# Antibody Fv mutations against MJ0746

MJ0746 is an uncharacterized protein from Methanocaldococcus jannaschii. The site studied here consisted mainly of a helical surface, where methionines lay among charged residues, and a neighbouring loop. The structures were computed rather than measured, as was every judgement of whether a mutation strengthened, weakened or maintained binding.

Target sequence: MELDLINEHKIGVTKGTELEKEVQANFEGECKEVGLYLAMARQAQREGLPEVAEVLIRIAMEEAQHAAHFAEMNGLISENLKENIEMMLKGECMANKEKKAAATKAKELGIDPAHDFFDESSRDEARHAKMLKGILDRYFK

Starting Fv: VH: QVQLVQSGAEVKKPGASVKVSCKAFGYNIYLSFMHWVRQAPGQGLEWVGWIISIFDKERYAQKFQGRVTMTRDTSISTAYMELSRLRSDDTAVYYCARDKVSEFWVIDSWGQGTMVTVSS VL: DIQMTQSPSSVSASVGDRVTIACQASQYIDDELNWYQQRPGKAPQLLIYKASTLQSGVPSRFSGSGSGTDFTLTINSLQPEDFATYYCQQGEDEPLTFGGGTKLEIK

In silico complex, binder last:
Amino acid sequence: MELDLINEHKIGVTKGTELEKEVQANFEGECKEVGLYLAMARQAQREGLPEVAEVLIRIAMEEAQHAAHFAEMNGLISENLKENIEMMLKGECMANKEKKAAATKAKELGIDPAHDFFDESSRDEARHAKMLKGILDRYFK
Amino acid sequence: QVQLVQSGAEVKKPGASVKVSCKAFGYNIYLSFMHWVRQAPGQGLEWVGWIISIFDKERYAQKFQGRVTMTRDTSISTAYMELSRLRSDDTAVYYCARDKVSEFWVIDSWGQGTMVTVSS
Amino acid sequence: DIQMTQSPSSVSASVGDRVTIACQASQYIDDELNWYQQRPGKAPQLLIYKASTLQSGVPSRFSGSGSGTDFTLTINSLQPEDFATYYCQQGEDEPLTFGGGTKLEIK
């Protein structure tokens, strides 16, 4: 059955328009705020304010949803899901190596907490790369 | 369908800077690595570096570190390479080139090249 | 840096001949080797990637083989448009490095 639909979702509707720069600024700002609100939630938990932490996490997730929409509006992902996954796989592979190099540098500088987290997050990036590769192998040829 | 169109030839004096542009057609430059590769007259190919907008990163070959800056303006689908403190051995054709989405480090499209001549 | 050694530096051949071009990496690069064709006055064009995979639109008379450190580009039944310079390039590690090139000339 061939579908004849209207009002389908479109990627890139603001790209090349006078709104492109404002959409880009909102995308970048909201991405930054996701991390900041989650950091504040960690602080709230350490201070014994778990209900405040829960609110901050909820705000962070709303900012993340906004960022996703702005990314689509400016065409920061393509219409081709396989290509998007392939590109992010490259990103995870690069981040894996870059974070390991940063961990090594932190060890040379004697900054143990930085070494520990860079090393841990480097391993997380490797796991993310394997997850994305698994998606490609199972669902995309 | 993918096409990379570069700015015209440049003649510069030693110590000057040059900025080469590369306009992309047929794909979204935000989503692909863009390489810059140069070729001195009668010589082989030499990688200068790459830039990738989606990850906000660039990487340069060590010999160009500190002299090259790669940027882009995605609103006009254009990448730039600026090389400063030019020397006579920087005389070359400079190519922009797109990395293949599915593979590291495979260049699947090249611009026509921009001749940069540094008169000694 | 990974050094790429290409041989021969030039070869003369006739239309219809079979030509083989070699490329050697200074260290193990698995199958991370690509081949490019550059016609006089033109930009390079991708022929083969990952040692043996033909790029879309490239004639089947081109083939690549090898892994590890030793790689070969073969052109079966040369055509007039094949007279060009050929470069190998490793994609295993940064900086990306190219072979010195092989100029294929008409005999």
């Amino acid at each position: 059955m061939e579908l004849d639909l209207i009002n389908e979702h479109k990627i890139g509707v603001t790209k090349g328009t006078e709104l492109e720069k404002e959409v880009q600024a909102n995308f970048e700002g909201e991405c930054k705020e996701v991390g900041l609100y989650l950091a504040m939630a960690r602080q709230a938990q350490r201070e014994g304010l778990p209900e405040v932490a829960e609110v901050l996490i909820r705000i962070a997730m709303e900012e993340a949803q906004h960022a996703a929409h702005f990314a689509e509006m400016n065409g920061l992902i393509s219409e081709n899901l396989k290509e998007n996954i392939e590109m992010m796989l490259k990103g995870e592979c690069m981040a894996n190596k870059e974070k390991k190099a940063a961990a090594t540098k932190a060890k040379e500088l004697g900054i143990d907490p930085a070494h520990d987290f860079f090393d841990e997050s480097s391993r997380d990036e490797a796991r993310h790369a394997k997850m994305l590769k698994g998606i490609l192998d199972r669902y995309f040829k | 369908q993918v096409q990379l169109v570069q700015s015209g030839a440049e003649v510069k004096k030693p110590g000057a800077s040059v900025k080469v542009s590369c306009k992309a057609f047929g794909y979204n430059i935000y989503l692909s690595f863009m390489h810059w590769v140069r070729q001195a007259p009668g010589q082989g190919l030499e990688w200068v570096g790459w830039i990738i907008s989606i990850f906000d990163k660039e990487r340069y070959a060590q010999k160009f570190q500190g002299r090259v800056t790669m940027t882009r303006d995605t609103s006009i689908s254009t990448a730039y390479m600026e090389l400063s403190r030019l020397r006579s051995d920087d005389t070359a054709v400079y190519y922009c080139a797109r990395d293949k989405v599915s593979e590291f480090w495979v260049i699947d499209s090249w611009g026509q090249g921009t001749m940069v001549t540094v008169s000694s | 840096d990974i050094q790429m050694t290409q041989s021969p530096s030039s070869v003369s051949a006739s239309v219809g001949d079979r030509v083989t071009i070699a490329c050697q990496a200074s260290q193990y690069i698995d199958d991370e080797l690509n081949w490019y064709q550059q016609r006089p006055g033109k930009a390079p064009q991708l022929l083969i990637y990952k040692a043996s995979t033909l790029q879309s639109g490239v004639p089947s008379r081109f083939s690549g083989s090898g892994s590890g450190t030793d790689f070969t580009l073969t052109i079966n039944s040369l055509q007039p448009e094949d007279f060009a310079t050929y470069y190998c390039q490793q994609g295993e590690d940064e900086p990306l490095t190219f072979g010195g090139g092989t100029k294929l000339e008409i005999k």

Numbering is sequential along each chain. Each variant was built on the best design so far, called the template.

In the starting model, the heavy chain made the contacts. CDR-H1 lay against the target loop from Gly75 to Ser78, CDR-H2 covered target Met87 and Met94 and paired with Glu98, and CDR-H3 gathered around target Lys90.

## Heavy-chain Tyr30Ala + Leu31Tyr + Phe55Trp + Arg59Lys

The heavy chain received Tyr30Ala + Leu31Tyr + Phe55Trp + Arg59Lys, with no net effect on predicted binding. Ala30 gave up packing against target Leu76, and Lys59 lost the salt bridge to target Glu98. Tyr31 added hydrogen bonds to the target loop's backbone, while Trp55 traded target Met88 for Lys90 and Met94. Gains and losses may have cancelled, and the starting design remained the template.

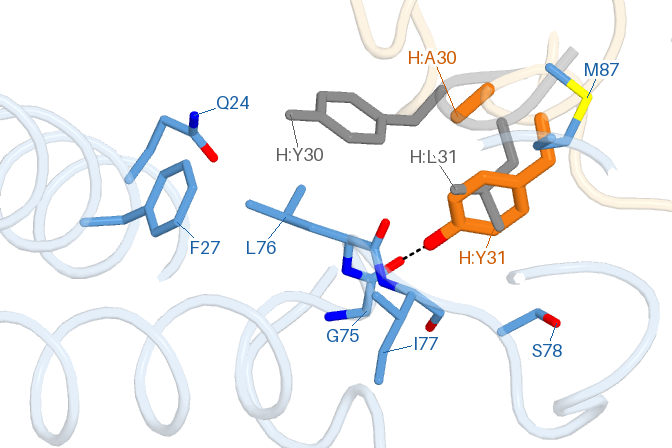
Heavy-chain Leu31Tyr + Tyr30Ala near target Gly75 to Ser78, with old side chains gray, new ones orange and target residues blue. Dashes in these pictures mark polar contacts in a single prediction; some don't hold up in repeat predictions, and the text doesn't count them.

## Heavy-chain Phe104Trp

The heavy-chain Phe104Trp variant's computed affinity was slightly higher than the template's. Both rings at this CDR-H3 position rested on target Lys90, Cys93 and Met94, so the larger indole may simply have covered the same patch more fully. The mutation was carried forward.

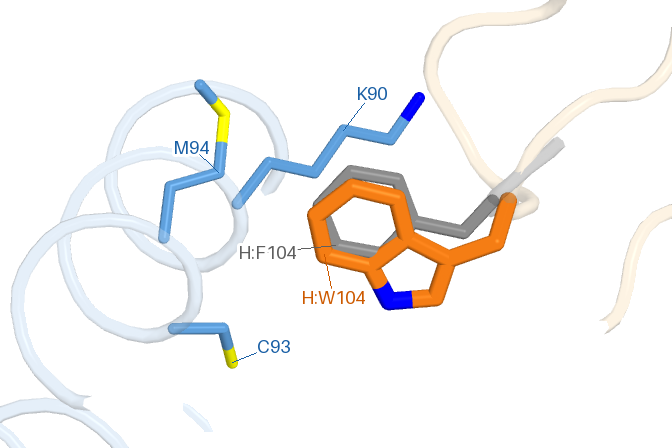
Heavy-chain Phe104Trp beside target Lys90, Cys93 and Met94.

## Heavy-chain Trp104Val

With heavy-chain Trp104Val in place, the target was predicted to be engaged less well than by the template. Valine made a backbone hydrogen bond to target Lys90 but lost the ring's packing, and the neighbouring backbone bonds to that lysine were rearranged. A short, branched side chain probably could not span the patch, and Trp104 stayed.

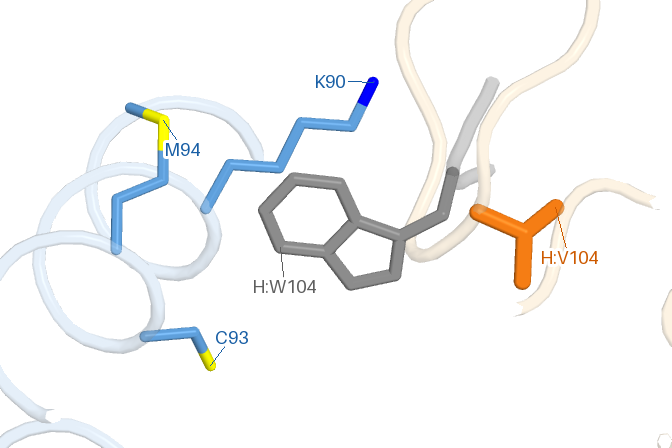
Heavy-chain Trp104Val with target Lys90, Cys93 and Met94.

## Heavy-chain Glu103Asp

The heavy chain was changed by Glu103Asp, and modelled binding stayed about level. Both residues bonded to target Lys90 through their backbone, which plausibly made side-chain length unimportant. The template was kept.

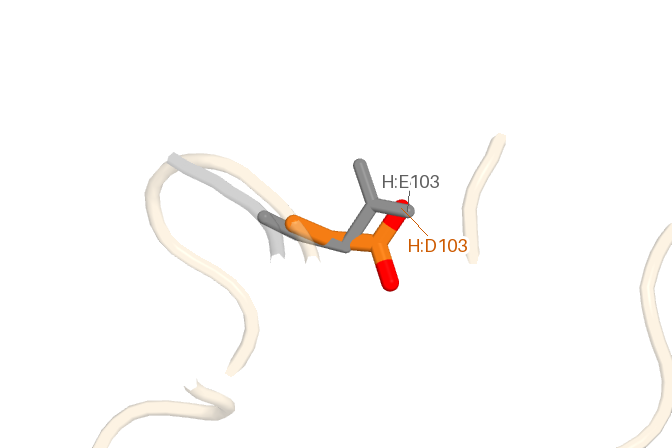
Heavy-chain Glu103Asp, with no target residue close enough to draw.

## Heavy-chain Phe33Val + Lys57Glu + Lys100Glu + Ser102Glu

Predicted affinity for heavy-chain Phe33Val + Lys57Glu + Lys100Glu + Ser102Glu was far below the template's. The variant could not be placed reliably on the target and was dropped. Previously, Phe33 had touched target Met87, Lys90 and Met94, and Lys57 had paired with target Glu98. Lys100 had bonded to target Lys90 through its backbone, and Ser102 had grazed target Glu86. Lost packing and repulsion between acids were both plausible, but neither was isolated.

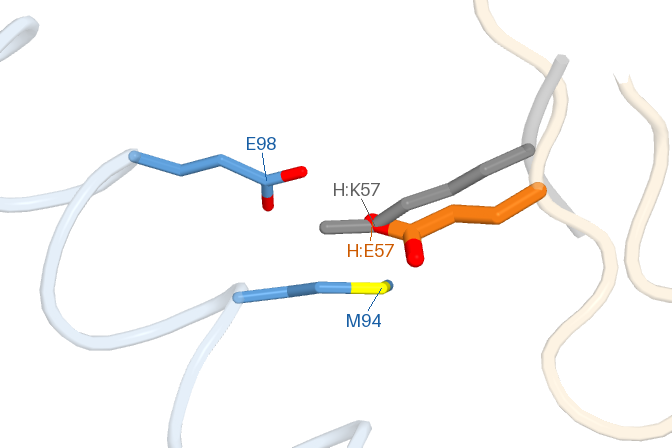
Heavy-chain Lys57Glu near target Met94 and Glu98.

## Heavy-chain Ile52Val + Ile107Leu and light-chain Gln55Glu + Pro95Leu

With heavy-chain Ile52Val + Ile107Leu and light-chain Gln55Glu + Pro95Leu, the Fv was expected to bind about as well as the template. The shorter Val52 only brushed target Met87, where isoleucine had packed, and the other mutated positions made no consistent contact. The salt bridge from heavy-chain Asp99 to target Lys90 disappeared, perhaps offset by new contacts with target Lys15, Met87 and Met94. Nothing was carried forward.

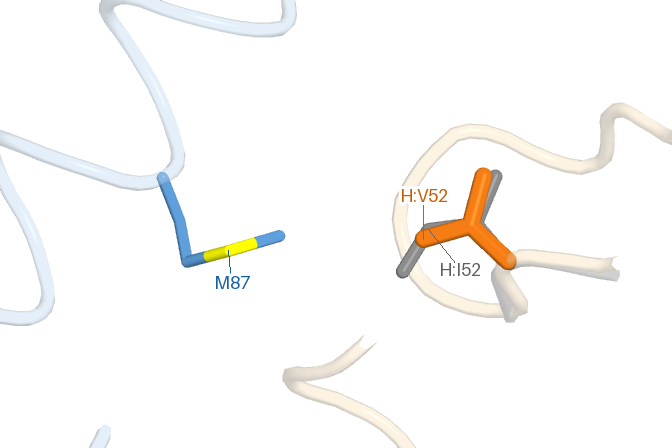
Heavy-chain Ile52Val beside target Met87.

## Heavy-chain Leu31Arg

The heavy chain took Leu31Arg, and predicted binding improved. Leucine had packed against target Leu76, Ile77 and Ser78. Arginine kept the latter two and hydrogen-bonded to the backbone of target Gly75. Its long stem and hydrogen-donating tip probably suited a loop offering both packing and accessible carbonyls. This variant became the template.

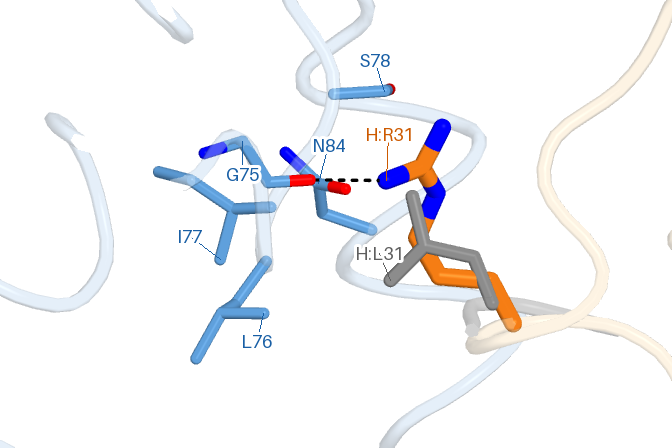
Heavy-chain Leu31Arg against target Gly75 to Ser78.

## Heavy-chain Trp104His

The heavy-chain Trp104His variant had lower computed affinity than the template. Tryptophan had lain against target Lys90 and Met94, whereas the smaller, more polar histidine found no lasting contact. Heavy-chain Trp105 picked up Met94, apparently without making good the loss, and Trp104 was retained.

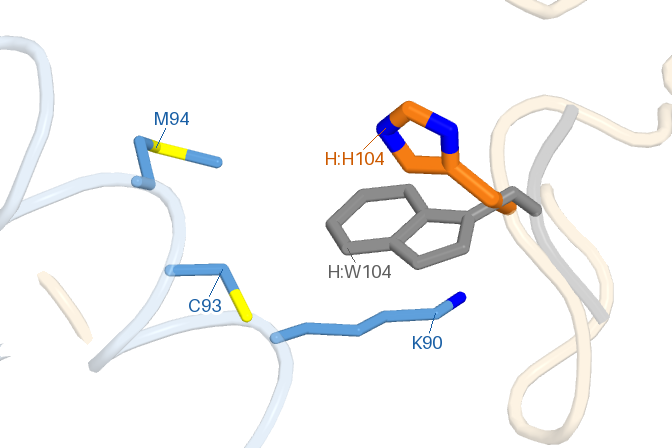
Heavy-chain Trp104His near target Lys90, Cys93 and Met94.

## Heavy-chain Arg31Leu + Phe33Pro + Trp104Met and light-chain Pro95Leu

With heavy-chain Arg31Leu + Phe33Pro + Trp104Met and light-chain Pro95Leu, modelled engagement was far poorer than the template's. Leu31 lost the bond to target Gly75, and both Pro33 and Met104 lost target Met94. Light-chain position 95 remained out of contact. Weakening several anchors together probably explained the fall, and the set was discarded.

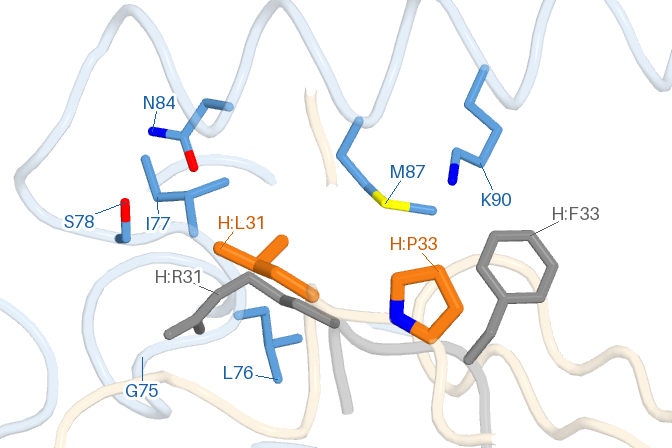
Heavy-chain Arg31Leu + Phe33Pro with target Gly75 to Ser78, Met87 and Lys90.

## Heavy-chain Ile107Leu

The heavy chain was altered by Ile107Leu alone, leaving predicted binding essentially unchanged. Neither isomer had a stable target contact. The salt bridge from heavy-chain Asp99 to target Lys90 again vanished without evident cost. The template stood.

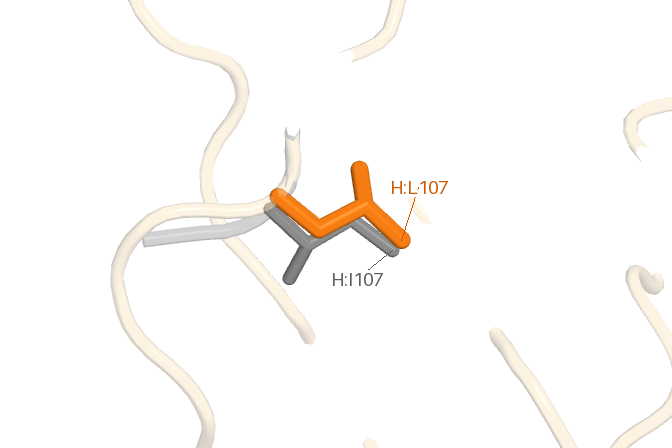
Heavy-chain Ile107Leu, with no target residue within drawing range.

## Heavy-chain Lys57Asn

Computed affinity for heavy-chain Lys57Asn roughly matched the template's. A hydrogen bond to target Glu98 replaced lysine's packing and salt bridge. A neutral donor may have sufficed because heavy-chain Arg59 still paired with that glutamate. Lys57 was kept.

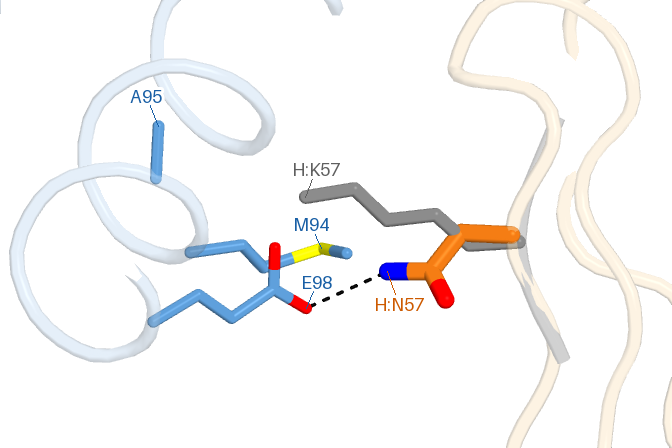
Heavy-chain Lys57Asn near target Met94, Ala95 and Glu98.

## Heavy-chain Tyr30Phe

With heavy-chain Tyr30Phe, the target was predicted to be held about as well as before. Either ring packed against target Leu76, suggesting that the hydroxyl contributed little. The template did not change.

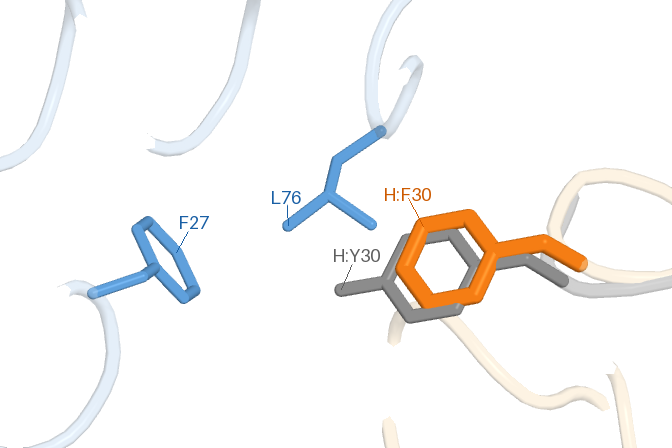
Heavy-chain Tyr30Phe beside target Phe27 and Leu76.

## Heavy-chain Asp99Gln

The heavy chain received Asp99Gln, which impaired modelled binding. Neutral glutamine could not keep the salt bridge to target Lys90, and heavy-chain Lys100 and Val101 lost their backbone bonds to it. Since the bridge had disappeared harmlessly in other variants, a nearby negative charge may have mattered more than one exact pairing. The mutation was dropped.

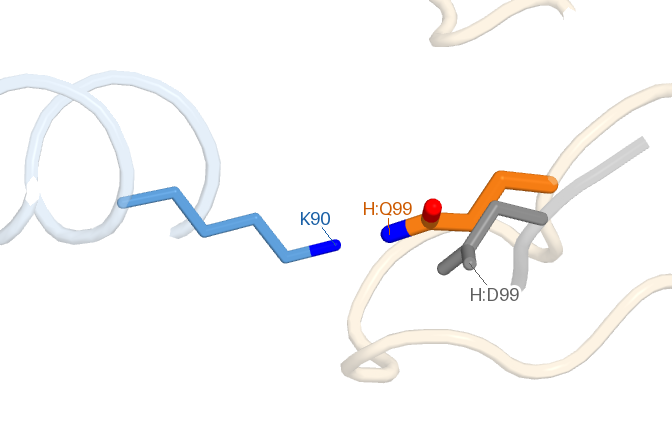
Heavy-chain Asp99Gln beside target Lys90.

## Heavy-chain Val101Asp

The heavy-chain Val101Asp variant's expected affinity was about the same as the template's. The backbone bond to target Lys90 survived, which may explain why such a different side chain was tolerated. Val101 stayed.

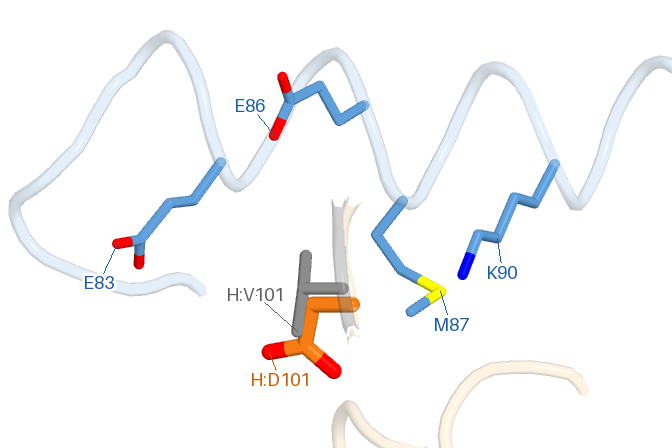
Heavy-chain Val101Asp near target Glu83, Glu86, Met87 and Lys90.

## Heavy-chain Asp99Glu + Val106Ile and light-chain Glu32Leu + Pro95Leu

With heavy-chain Asp99Glu + Val106Ile and light-chain Glu32Leu + Pro95Leu, predicted engagement was better than the template's. Glu99 preserved the salt bridge to target Lys90, while the other mutated positions had no persistent contact before or after. Heavy-chain Ser102 gained a hydrogen bond to target Glu86, as heavy-chain Lys100 and Val101 lost their backbone bonds to Lys90. CDR-H3 may have settled differently, but no single mutation could be credited. All four entered the template.

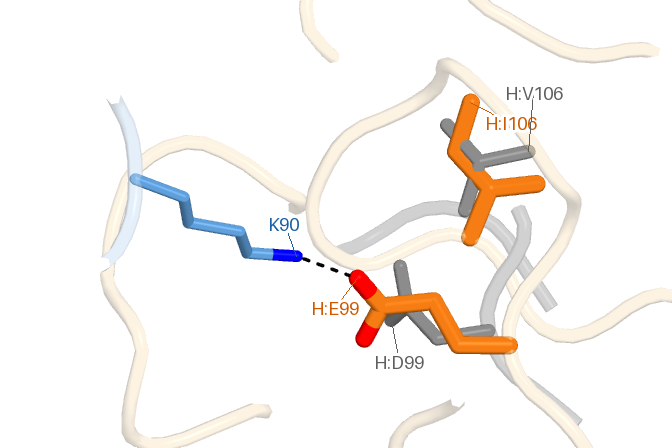
Heavy-chain Asp99Glu + Val106Ile with target Lys90.

## Heavy-chain Ser102His

The heavy chain was changed by Ser102His, with little consequence for computed binding. Histidine kept the hydrogen bond to target Glu86 and added packing against it and Glu83. The contacts did not explain why this brought no gain. Ser102 was retained.

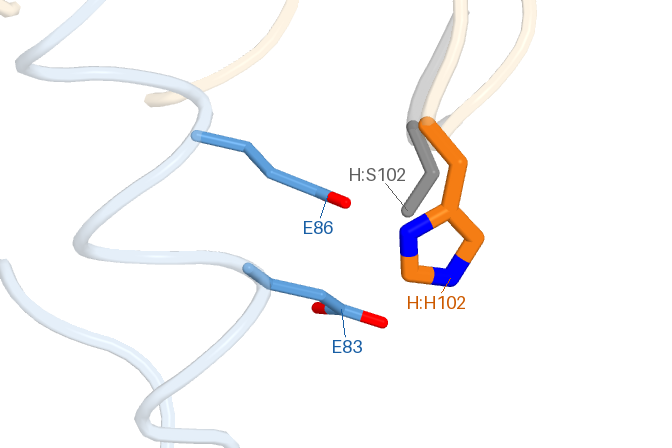
Heavy-chain Ser102His beside target Glu83 and Glu86.

## Heavy-chain Arg31Ser

Predicted affinity for heavy-chain Arg31Ser was lower than the template's. Arginine had bonded to target Gly75 and packed along Leu76 to Ser78, whereas serine only skimmed target Leu76 and Met87. It was probably too short to grip the loop, and Arg31 stayed.

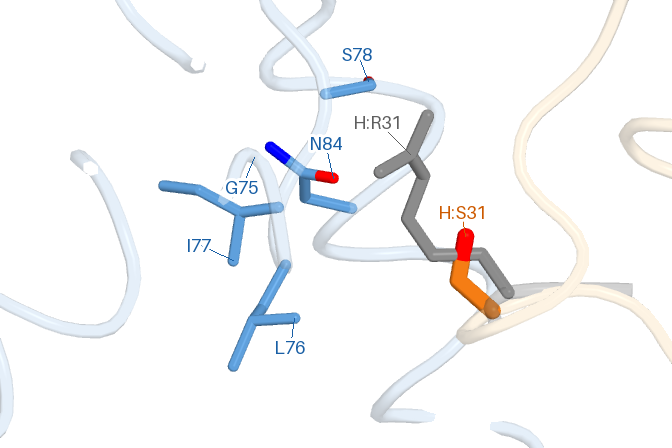
Heavy-chain Arg31Ser near target Gly75 to Ser78.

## Heavy-chain Tyr30Ile + Lys57Tyr + Val101Ile + Glu103Ser

With heavy-chain Tyr30Ile + Lys57Tyr + Val101Ile + Glu103Ser, the Fv was predicted to bind far worse than the template. The set removed the ring on target Leu76 and a charge paired with target Glu98, while Val101 and Glu103 had made only marginal contact. No trustworthy bound arrangement emerged, so the cause remained unresolved. The template was kept.

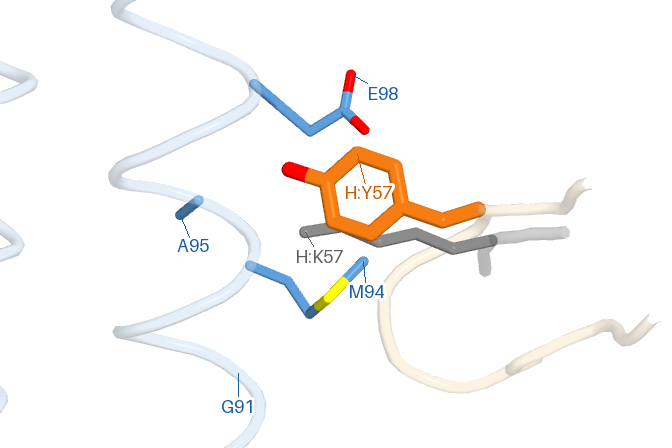
Heavy-chain Lys57Tyr near target Gly91, Met94, Ala95 and Glu98.

## The resulting design

The best design carried heavy-chain Leu31Arg + Asp99Glu + Phe104Trp + Val106Ile and light-chain Glu32Leu + Pro95Leu. It was predicted to bind far better than the starting Fv, with moderate confidence in the modelled interface.

Final Fv: VH: QVQLVQSGAEVKKPGASVKVSCKAFGYNIYRSFMHWVRQAPGQGLEWVGWIISIFDKERYAQKFQGRVTMTRDTSISTAYMELSRLRSDDTAVYYCAREKVSEWWIIDSWGQGTMVTVSS VL: DIQMTQSPSSVSASVGDRVTIACQASQYIDDLLNWYQQRPGKAPQLLIYKASTLQSGVPSRFSGSGSGTDFTLTINSLQPEDFATYYCQQGEDELLTFGGGTKLEIK

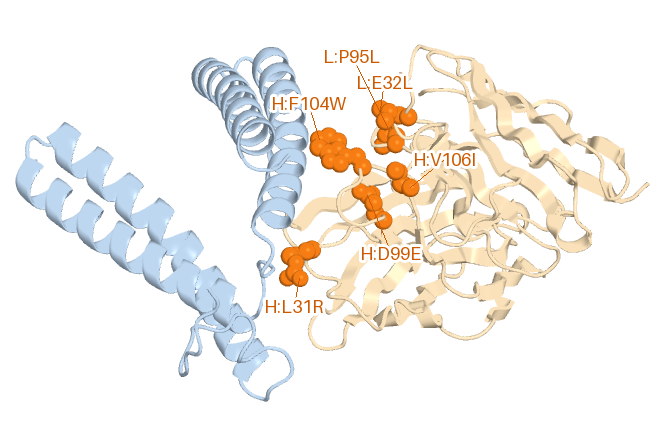
The final complex, with the target pale blue, the Fv pale orange and side chains that differ from the start as orange spheres.

## What the predictions favored

The heavy chain carried the interface. Its preferred residues included a large aromatic at 104, ideally tryptophan, against the target helix near Lys90 and Cys93, and an acid at 99 facing Lys90. At heavy-chain 31, the predictions favored arginine, long enough both to pack on the target loop and to bond to its backbone.

The best design also kept a ring at heavy-chain 30 on target Leu76, and hydrophobic residues at heavy-chain 33, 50, 52, 54 and 55 over the target methionines. Basic residues at heavy-chain 57 and 59 faced target Glu98, although asparagine served at 57. Heavy-chain 101 to 103 and 107 tolerated the single mutations tried.

On the heavy chain, the predictions argued against valine or histidine at 104, a short side chain at 31 and loss of the charge at 99. The steepest predicted losses came from combinations that removed an interface ring together with other contacts, so such sets were best avoided unless they supplied new contacts in return.